Scientist: The target is a CXXX repeat peptide modification system protein from Bacteroidales: MRKKVGQVSESEKLQIQQLFERRNGLAELAKIVTADNDELYNKLVKDMGETSSKFQQWWDDTSSKYNWESSQNGHWEIDFNTNNIYLVTEE

The starting antibody Fv, numbered sequentially along each chain (H: heavy, L: light, target residues unprefixed), is: VH: EVQLVQSGAEVKKPGSSVKVSCKASGGSFSNYAISWVRQAPGQGLEWMGGYFIFFDLKNYAQKFQGRVTITADESTSTAYMELSSLRSEDTAVYYCAREAVLYNEKKKEYLIAMAYWGQGTLVTVSS VL: DIQMTQSPSSLSASVGDRVTITCRASQSIYDDLNWYQQKPGKAPKLLIYDADELLSGVPSRFSGSGSGTDFTLTISSLQPEDFATYYCQQGYGREITFGQGTKLEIK

Structure prediction before any mutation:
């Protein structure tokens, strides 16, 4: 089940969109780093930690700012075309 | 606060499989990595593998490659570790641990470390 | 994989003593070294990350030092609750590995 609960500004959408694009790039890089290149892999993992932390912080900041509906058994999603925020729950 | 609660103790026969669960609460589940670490009686800690869910990235220790599978169910905030082809030397306490993202102010650098641990699950393999 | 060797394997000490535990990596791990404390029947507890950074809530009598391949955990004045087993752990490589542990016992 997917219910519109809010919307973010274009500036806020661009922030999380850049983080999501960075997440995708890091995930693809992780697939091609060879097993014997620990130095590159370590740098990648540190960037992954930073990206995931900033991604979580964005959700914490915007949900606190806008105070949209939440559920213990759900999560939020953003539509990058509309800037709409949806609460996604099972069912 | 982050809490990790594991499934109960199990007794298994050689050649079978075990699947241990680890339910997370009190924090984000899918934005961080889960690791599995075991400890045989009277022995040290041994990392088995990890799963950075947000990036769909899994790594397994070479010793367990082919026998261990780590999965997660985001809808229930539960991670799983399955170990197959069990032997008596697999008798151990199995821990799940969630990575925390930590910040070093001096270096201006992010890093991860296993800051949150489950209570452990004893798996006994005997004939 | 990166092998971690702790020294000593066990140590007897008295309350108030200064204790030093060492950990050596088989290759440079820069500063990516963590220290854990484990008491019998309990899960490990993270004390120090990134070689010398104390986790919040850890007593200041614990300190870490080192870089590259050689690392040290120091307890400046041993307390009764510090009797436990200590592990170092490298987070640099794709495979995480622990030292074999150092058991700190009351004398």
């Amino acid at each position: 089940m997917r219910k519109k609960v809010g919307q973010v500004s274009e500036s806020e959408k661009l922030q999380i969109q850049q983080l999501f694009e960075r997440r995708n790039g890091l995930a693809e890089l992780a697939k091609i780093v060879t097993a014997d290149n620990d130095e590159l892999y370590n740098k990648l993992v540190k960037d992954m930690g930073e990206t995931s932390s900033k991604f979580q912080q964005w959700w914490d900041d915007t949900s606190s700012k806008y105070n949209w509906e939440s559920s213990q058994n759900g999560h939020w999603e953003i539509d990058f075309n509309t800037n709409n925020i949806y609460l996604v729950t099972e069912e | 606060e982050v809490q990790l609660v594991q499934s109960g103790a199990e007794v298994k026969k050689p050649g079978s499989s075990v699947k241990v669960s680890c339910k997370a609460s009190g924090g984000s589940f899918s934005n961080y990595a889960i690791s599995w670490v075991r400890q045989a009686p009277g022995q040290g800690l041994e990392w088995m593998g990890g799963y950075f869910i947000f990036f769909d990235l899994k790594n397994y220790a070479q010793k367990f490659q082919g026998r261990v599978t780590i999965t997660a169910d985001e809808s229930t905030s539960t991670a799983y570790m399955e170990l197959s082809s069990l032997r008596s030397e697999d008798t151990a306490v199995y821990y799940c641990a969630r990575e925390a993202v930590l910040y070093n102010e001096k270096k201006k650098e992010y890093l991860i470390a296993m800051a949150y641990w489950g209570q452990g699950t004893l798996v006994t393999v005997s004939s | 994989d990166i092998q971690m060797t702790q020294s000593p394997s066990s140590l007897s000490a008295s309350v108030g003593d200064r204790v030093t535990i060492t950990c050596r990596a088989s290759q440079s791990i820069y500063d990516d070294l963590n220290w854990y404390q484990q008491k019998p029947g309990k899960a490990p507890k993270l004390l120090i990350y990134d070689a010398d950074e104390l986790l919040s809530g850890v007593p200041s009598r614990f300190s870490g030092s080192g870089s590259g391949t050689d690392f040290t955990l120091t307890i400046s004045s041993l307390q009764p609750e510090d009797f436990a087993t200590y592990y170092c752990q490298q987070g640099y490589g794709r495979e995480i590995t622990f030292g074999q542990g150092t058991k700190l016992e009351i004398k």

Colleague: All structures and binding outcomes here are computed rather than measured.

Scientist: The first variant changes H:phenylalanine 54 to tryptophan, H:isoleucine 112 to methionine and L:tyrosine 92 to aspartate. H:Phe54 rests against Arg23, Ser52 and Phe55, H:Ile112 against Val45, and L:Tyr92 against Asp38, Glu39 and Asn42. Does this damage the interface?

Colleague: Yes, predicted binding suffers badly, and the pose shifts. H:Trp54 adds Thr51, but H:Met112 only grazes the target and L:Asp92 keeps just a hydrogen bond to Asn42. Aspartate may be unwelcome beside two acidic residues, though it is not tested alone.

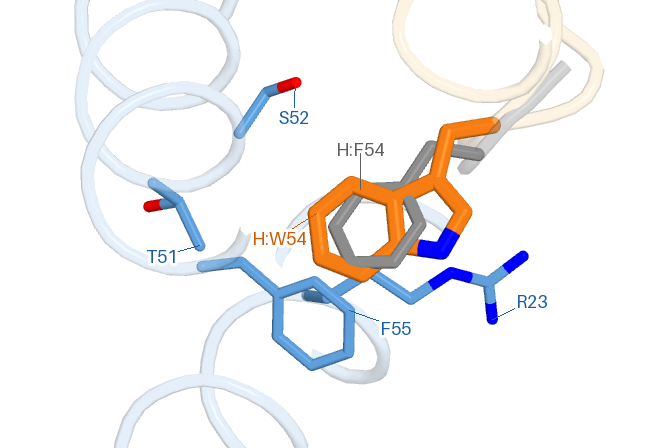
H:phenylalanine 54 to tryptophan near Arg23 and Phe55, with the old side chain gray, the new one orange and target residues blue. Throughout, dashed lines are the polar contacts of just the one model drawn; only those that persist from model to model count as bonds in the text.

Scientist: Next come H:tyrosine 110, L:tyrosine 30 and L:tyrosine 92, all to serine. H:Tyr110 lies against Glu50, L:Tyr30 brushes Glu39, and L:Tyr92 hydrogen-bonds to Glu39 and Asn42. Does affinity drop?

Colleague: Yes, predicted affinity falls sharply, and no reliable binding arrangement emerges. Removing three rings probably strips away too much contact surface.

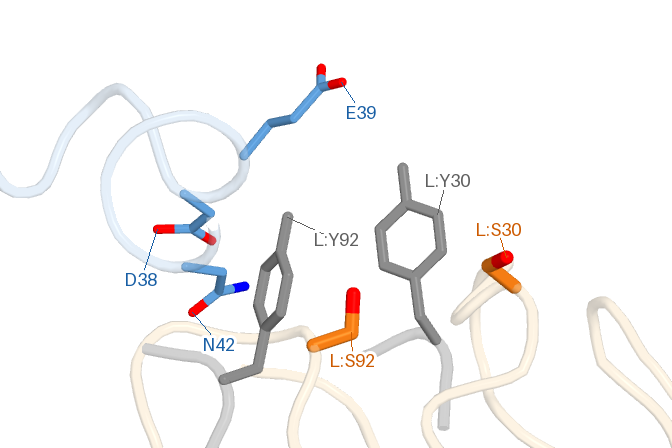
L:tyrosines 92 and 30 to serine, with Asp38, Glu39 and Asn42.

Scientist: Take H:tyrosine 110 to lysine alone, over Glu50. Does it retain, exceed or fall short of the incumbent's binding?

Colleague: It is predicted to fall short. Lysine only skims Glu50, Ser53 and Lys54. Opposite charge seems a poor substitute for a broad ring lying against the helix.

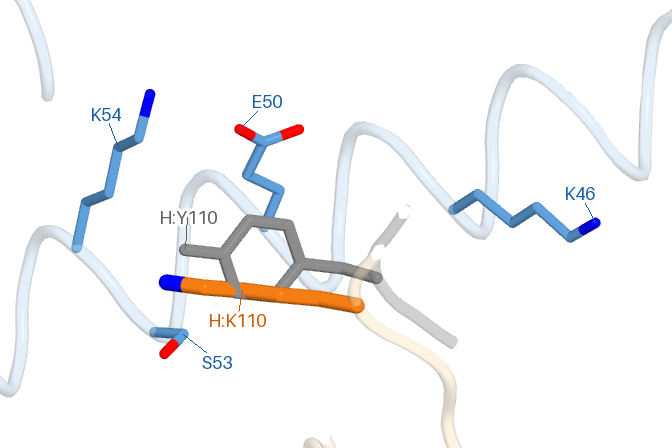
H:tyrosine 110 to lysine, with Lys46, Glu50, Ser53 and Lys54.

Scientist: Does H:isoleucine 112 to phenylalanine, at the CDR-H3 contact with Val45, harm the interface?

Colleague: No, it likely benefits binding, and this becomes the incumbent. The ring reaches Met48 and Gly49 as well as Val45, and H:Tyr110 also settles onto Gly49. Glycine has no side chain, so it probably leaves a hollow that a larger hydrophobic group can fill.

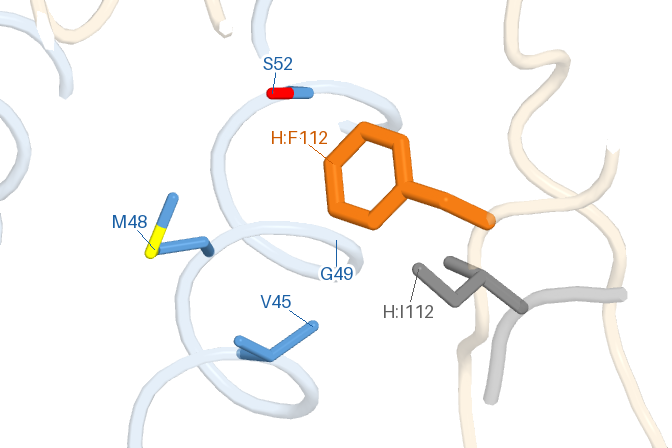
H:isoleucine 112 to phenylalanine, with Val45, Met48 and Gly49.

Scientist: Now H:serine 28 to threonine, H:tyrosine 110 to arginine and L:tyrosine 92 to serine. H:Ser28 hydrogen-bonds to Gln56, H:Tyr110 covers Gly49, Glu50 and Ser53, and L:Tyr92 meets Asp38 and Asn42. Is affinity reduced?

Colleague: Yes, greatly, in the prediction. H:Thr28 keeps its bond, H:Arg110 bonds to Ser53, and L:Ser92 keeps a backbone bond to Asn42. Both tyrosines' packing is gone, however, and hydrogen bonds apparently cannot replace it.

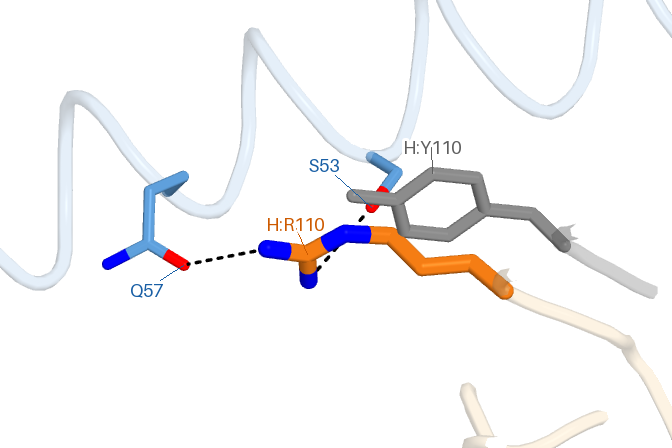
H:tyrosine 110 to arginine near Ser53 and Gln57, with the old binder overlaid on the new pose.

Scientist: H:Lys108 has no stable contact with the target. How does H:lysine 108 to asparagine compare with the incumbent?

Colleague: It retains about the same predicted binding, so the incumbent stays. Asparagine makes no lasting contact either, which probably explains the indifference.

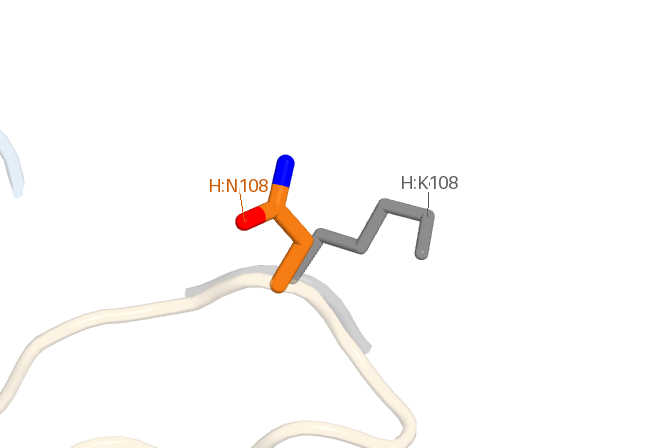
H:lysine 108 to asparagine, with no target residue close enough to draw.

Scientist: Consider H:serine 28 to glutamate at Gln56, H:phenylalanine 112 to tryptophan over Val45, Met48 and Gly49, and L:arginine 94 to lysine. L:Arg94 bonds to the Val33 backbone and leans on Tyr41. Is the interface damaged?

Colleague: No, binding likely holds, without displacing the incumbent. H:Glu28 trades its hydrogen bond for packing. H:Trp112 covers the same patch, adds Ser52 and bonds to the Val45 backbone, while L:Lys94 keeps both of arginine's contacts. Those two mutations preserve the side-chain chemistry, which may explain the tolerance.

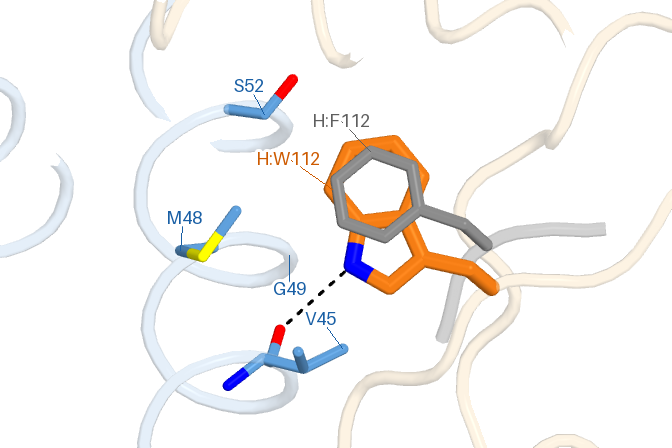
H:phenylalanine 112 to tryptophan, with Val45, Met48, Gly49 and Ser52.

Scientist: Do H:tyrosine 110 to arginine, L:tyrosine 92 to phenylalanine and L:glycine 93 to leucine lower affinity? H:Tyr110 spans Gly49, Glu50 and Ser53. L:Tyr92 sits against Asp38 and Asn42, which L:Gly93 just brushes.

Colleague: Yes, predicted affinity decreases. H:Arg110 keeps the packing and forms a salt bridge with Glu50, but L:Phe92 loses its hold on Asn42, L:Leu93 finds no steady partner, and H:Asn59 loses its bond to Tyr41. The cost may lie in a disturbed CDR-L3.

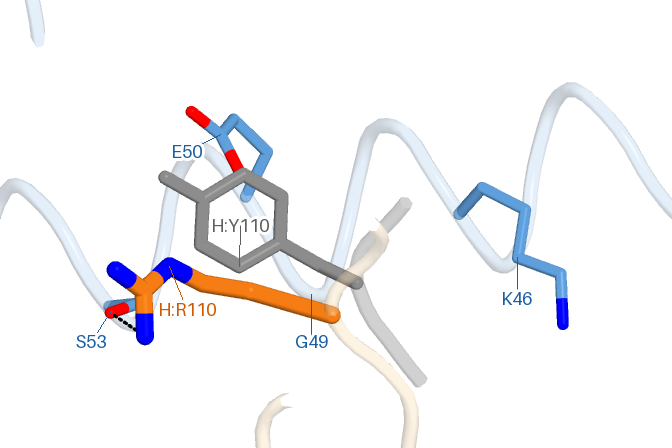
H:tyrosine 110 to arginine, with Gly49, Glu50 and Ser53.

Scientist: Weigh H:asparagine 31 to arginine, H:leucine 57 to aspartate and H:phenylalanine 112 to threonine against the incumbent. H:Asn31 touches Ser52 and Gln56, H:Leu57 touches Ala30 and Met48, and H:Phe112 covers Val45, Met48 and Gly49.

Colleague: The prediction falls far short, with no dependable pose. Putting a charge and a small polar group beside Met48 plausibly undoes the hydrophobic center, although H:Arg31 could contribute.

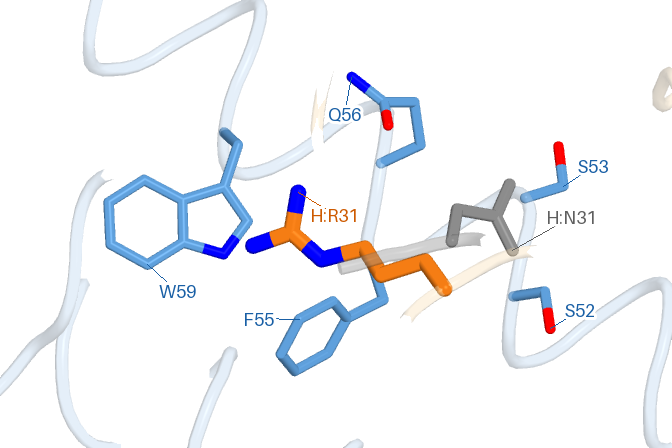
H:asparagine 31 to arginine near Ser52, Phe55 and Gln56, with the variant overlaid on the earlier pose.

Scientist: Do H:leucine 57 to methionine, H:tyrosine 110 to leucine and L:glycine 93 to histidine hurt? The old residues respectively contact Ala30 and Met48, cover Gly49, Glu50 and Ser53, and graze Asp38 and Asn42.

Colleague: Yes, binding likely suffers heavily. H:Met57 keeps leucine's partners and L:His93 meets Asp38, but H:Leu110 reaches only Glu50. Reduced coverage may matter, as may losing a flexible glycine.

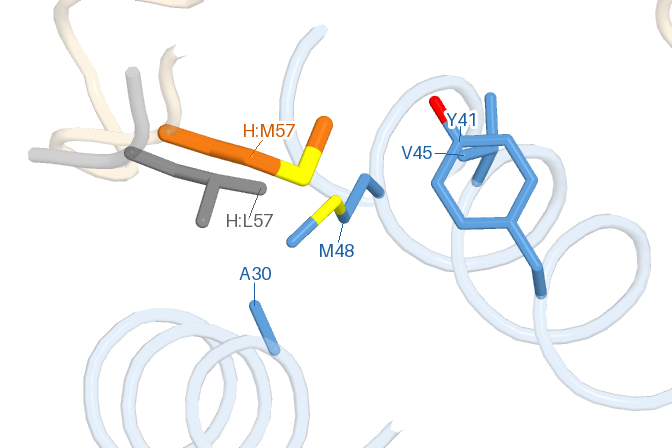
H:leucine 57 to methionine, with Ala30, Tyr41 and Met48.

Scientist: Next are H:asparagine 31 to leucine, H:lysine 108 to asparagine and L:tyrosine 30 to arginine. Only H:Asn31 has steady contacts, with Ser52 and Gln56. Does affinity decline?

Colleague: No, predicted affinity increases, and all three mutations enter the new incumbent. H:Leu31 packs against Phe55 and Gln56 and bonds to Ser52 through its backbone, while H:Tyr32 now meets Ser52. The other two stay out of steady contact. Leucine reaching the Phe55 ring is a plausible explanation, but no variant isolates it.

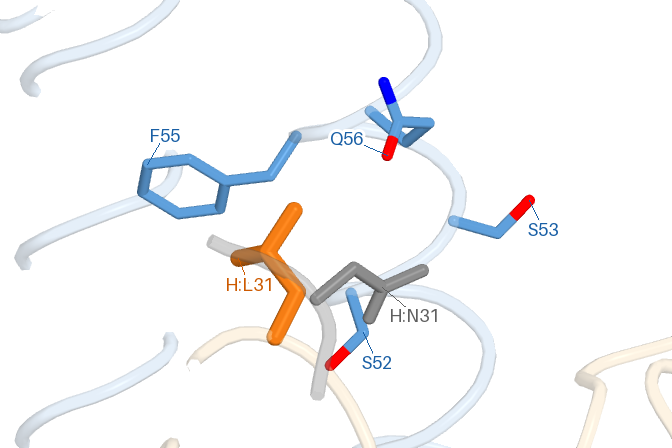
H:asparagine 31 to leucine, with Ser52, Phe55 and Gln56.

Scientist: Where do H:glycine 26 to arginine, H:leucine 31 to aspartate and L:arginine 94 to leucine stand against that? H:Gly26 grazes Gln72, H:Leu31 holds Ser52, Phe55 and Gln56, and L:Arg94 bonds to the Val33 and Thr34 backbone beside Tyr41.

Colleague: Far below it in predicted binding. H:Arg26 still only grazes Gln72, H:Asp31 loses Phe55, and H:Ser28 lets go of Gln56. L:Leu94 keeps Tyr41, but its side chain cannot donate hydrogen bonds. Both edges of the interface probably loosen.

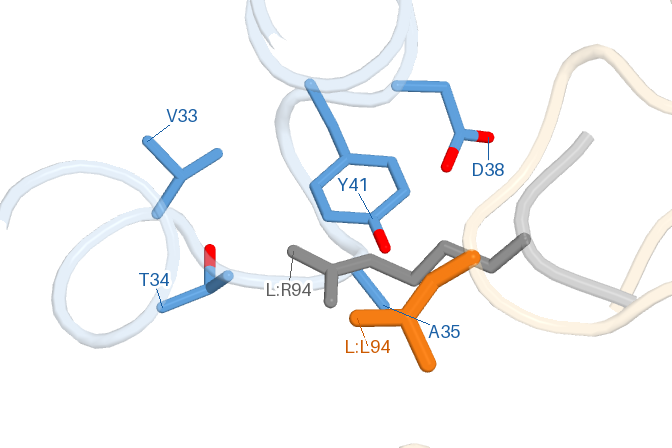
L:arginine 94 to leucine, with Val33, Thr34 and Tyr41.

Scientist: Does H:tyrosine 32 to aspartate, at the Ser52 contact, damage the interface?

Colleague: No, binding likely holds, and the incumbent stays. Aspartate makes no steady contact, while other contacts come and go, with H:Leu111 now meeting Lys46. This ring appears dispensable.

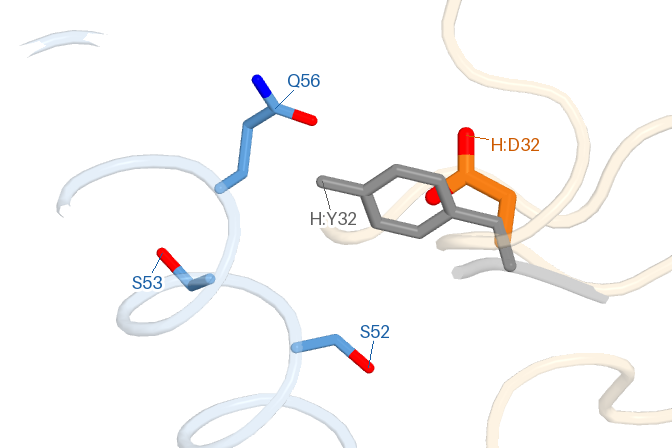
H:tyrosine 32 to aspartate, with Ser52, Ser53 and Gln56.

Scientist: H:Leu57 now lies against Tyr41 and Met48. Does H:leucine 57 to asparagine reduce affinity?

Colleague: No, predicted affinity is steady, leaving the incumbent in place. Asparagine hydrogen-bonds to Tyr41, which may offset the lost packing.

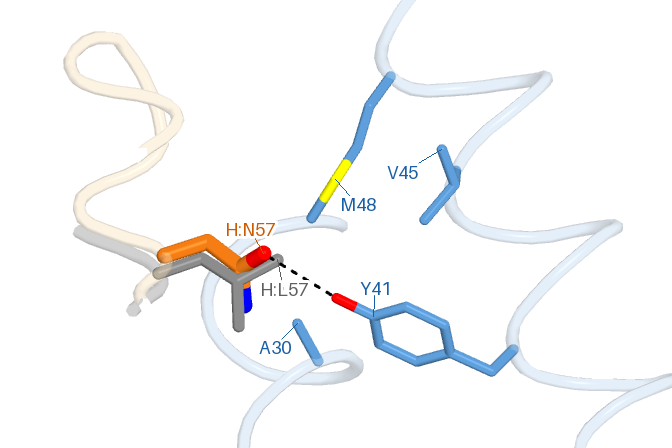
H:leucine 57 to asparagine, with Tyr41 and Met48.

Scientist: How do H:leucine 31 to asparagine, H:tyrosine 110 to tryptophan and L:arginine 94 to phenylalanine compare? H:Leu31 packs against Phe55 and Gln56, H:Tyr110 against Glu50 and Ser53, and L:Arg94 bonds to Val33 and Thr34.

Colleague: They fall far short in the prediction, with no trustworthy pose. Asparagine 31 was compatible with a pose earlier, so I suspect the bulkier H:Trp110 or the lack of side-chain hydrogen-bond donors in L:Phe94.

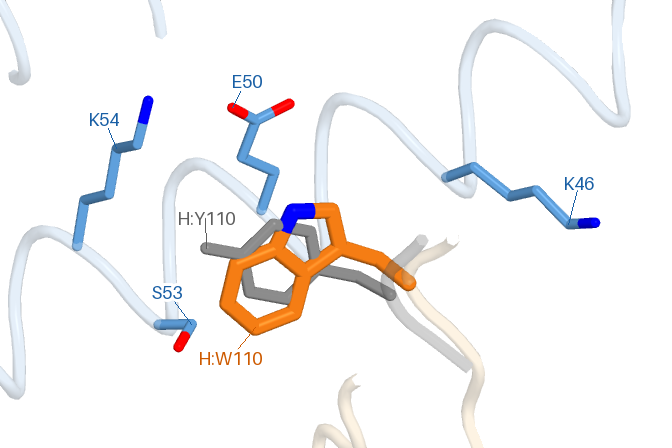
H:tyrosine 110 to tryptophan near Glu50 and Ser53, with the variant overlaid on the earlier pose.

Scientist: Which design is best overall?

Colleague: The one carrying H:Leu31, H:Asn108, H:Phe112 and L:Arg30, which has a confidently modelled interface and better predicted binding than the start: VH: EVQLVQSGAEVKKPGSSVKVSCKASGGSFSLYAISWVRQAPGQGLEWMGGYFIFFDLKNYAQKFQGRVTITADESTSTAYMELSSLRSEDTAVYYCAREAVLYNEKKNEYLFAMAYWGQGTLVTVSS VL: DIQMTQSPSSLSASVGDRVTITCRASQSIRDDLNWYQQKPGKAPKLLIYDADELLSGVPSRFSGSGSGTDFTLTISSLQPEDFATYYCQQGYGREITFGQGTKLEIK

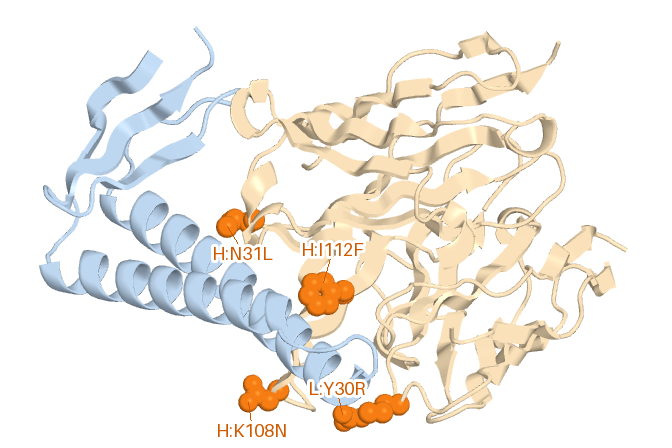
The final complex, with the target pale blue, the binder pale orange and the changed side chains as orange spheres.

Scientist: What does this target want from a binder?

Colleague: The predictions favor rings laid along its helices. The clearest case is H:Phe112 over Val45 and Gly49, where tryptophan also seems acceptable. H:Phe52, H:Phe54 and H:Phe55 cover the surface around Arg23 and Met48, though their individual importance is untested. Tyrosine is favored at H:110 over Glu50 and at L:92 against Asn42, as every variant replacing either fares worse.

At the edges, the predictions tentatively favor leucine at H:31 beside Phe55 and a long, positive hydrogen-bond donor at L:94 for the Val33 backbone. H:32, H:57 and H:108 tolerate the polar residues tried there singly. Avoid trading ring packing for charge pairing alone, and be wary of aspartate near Asp38 and Glu39 or of bulk at L:93.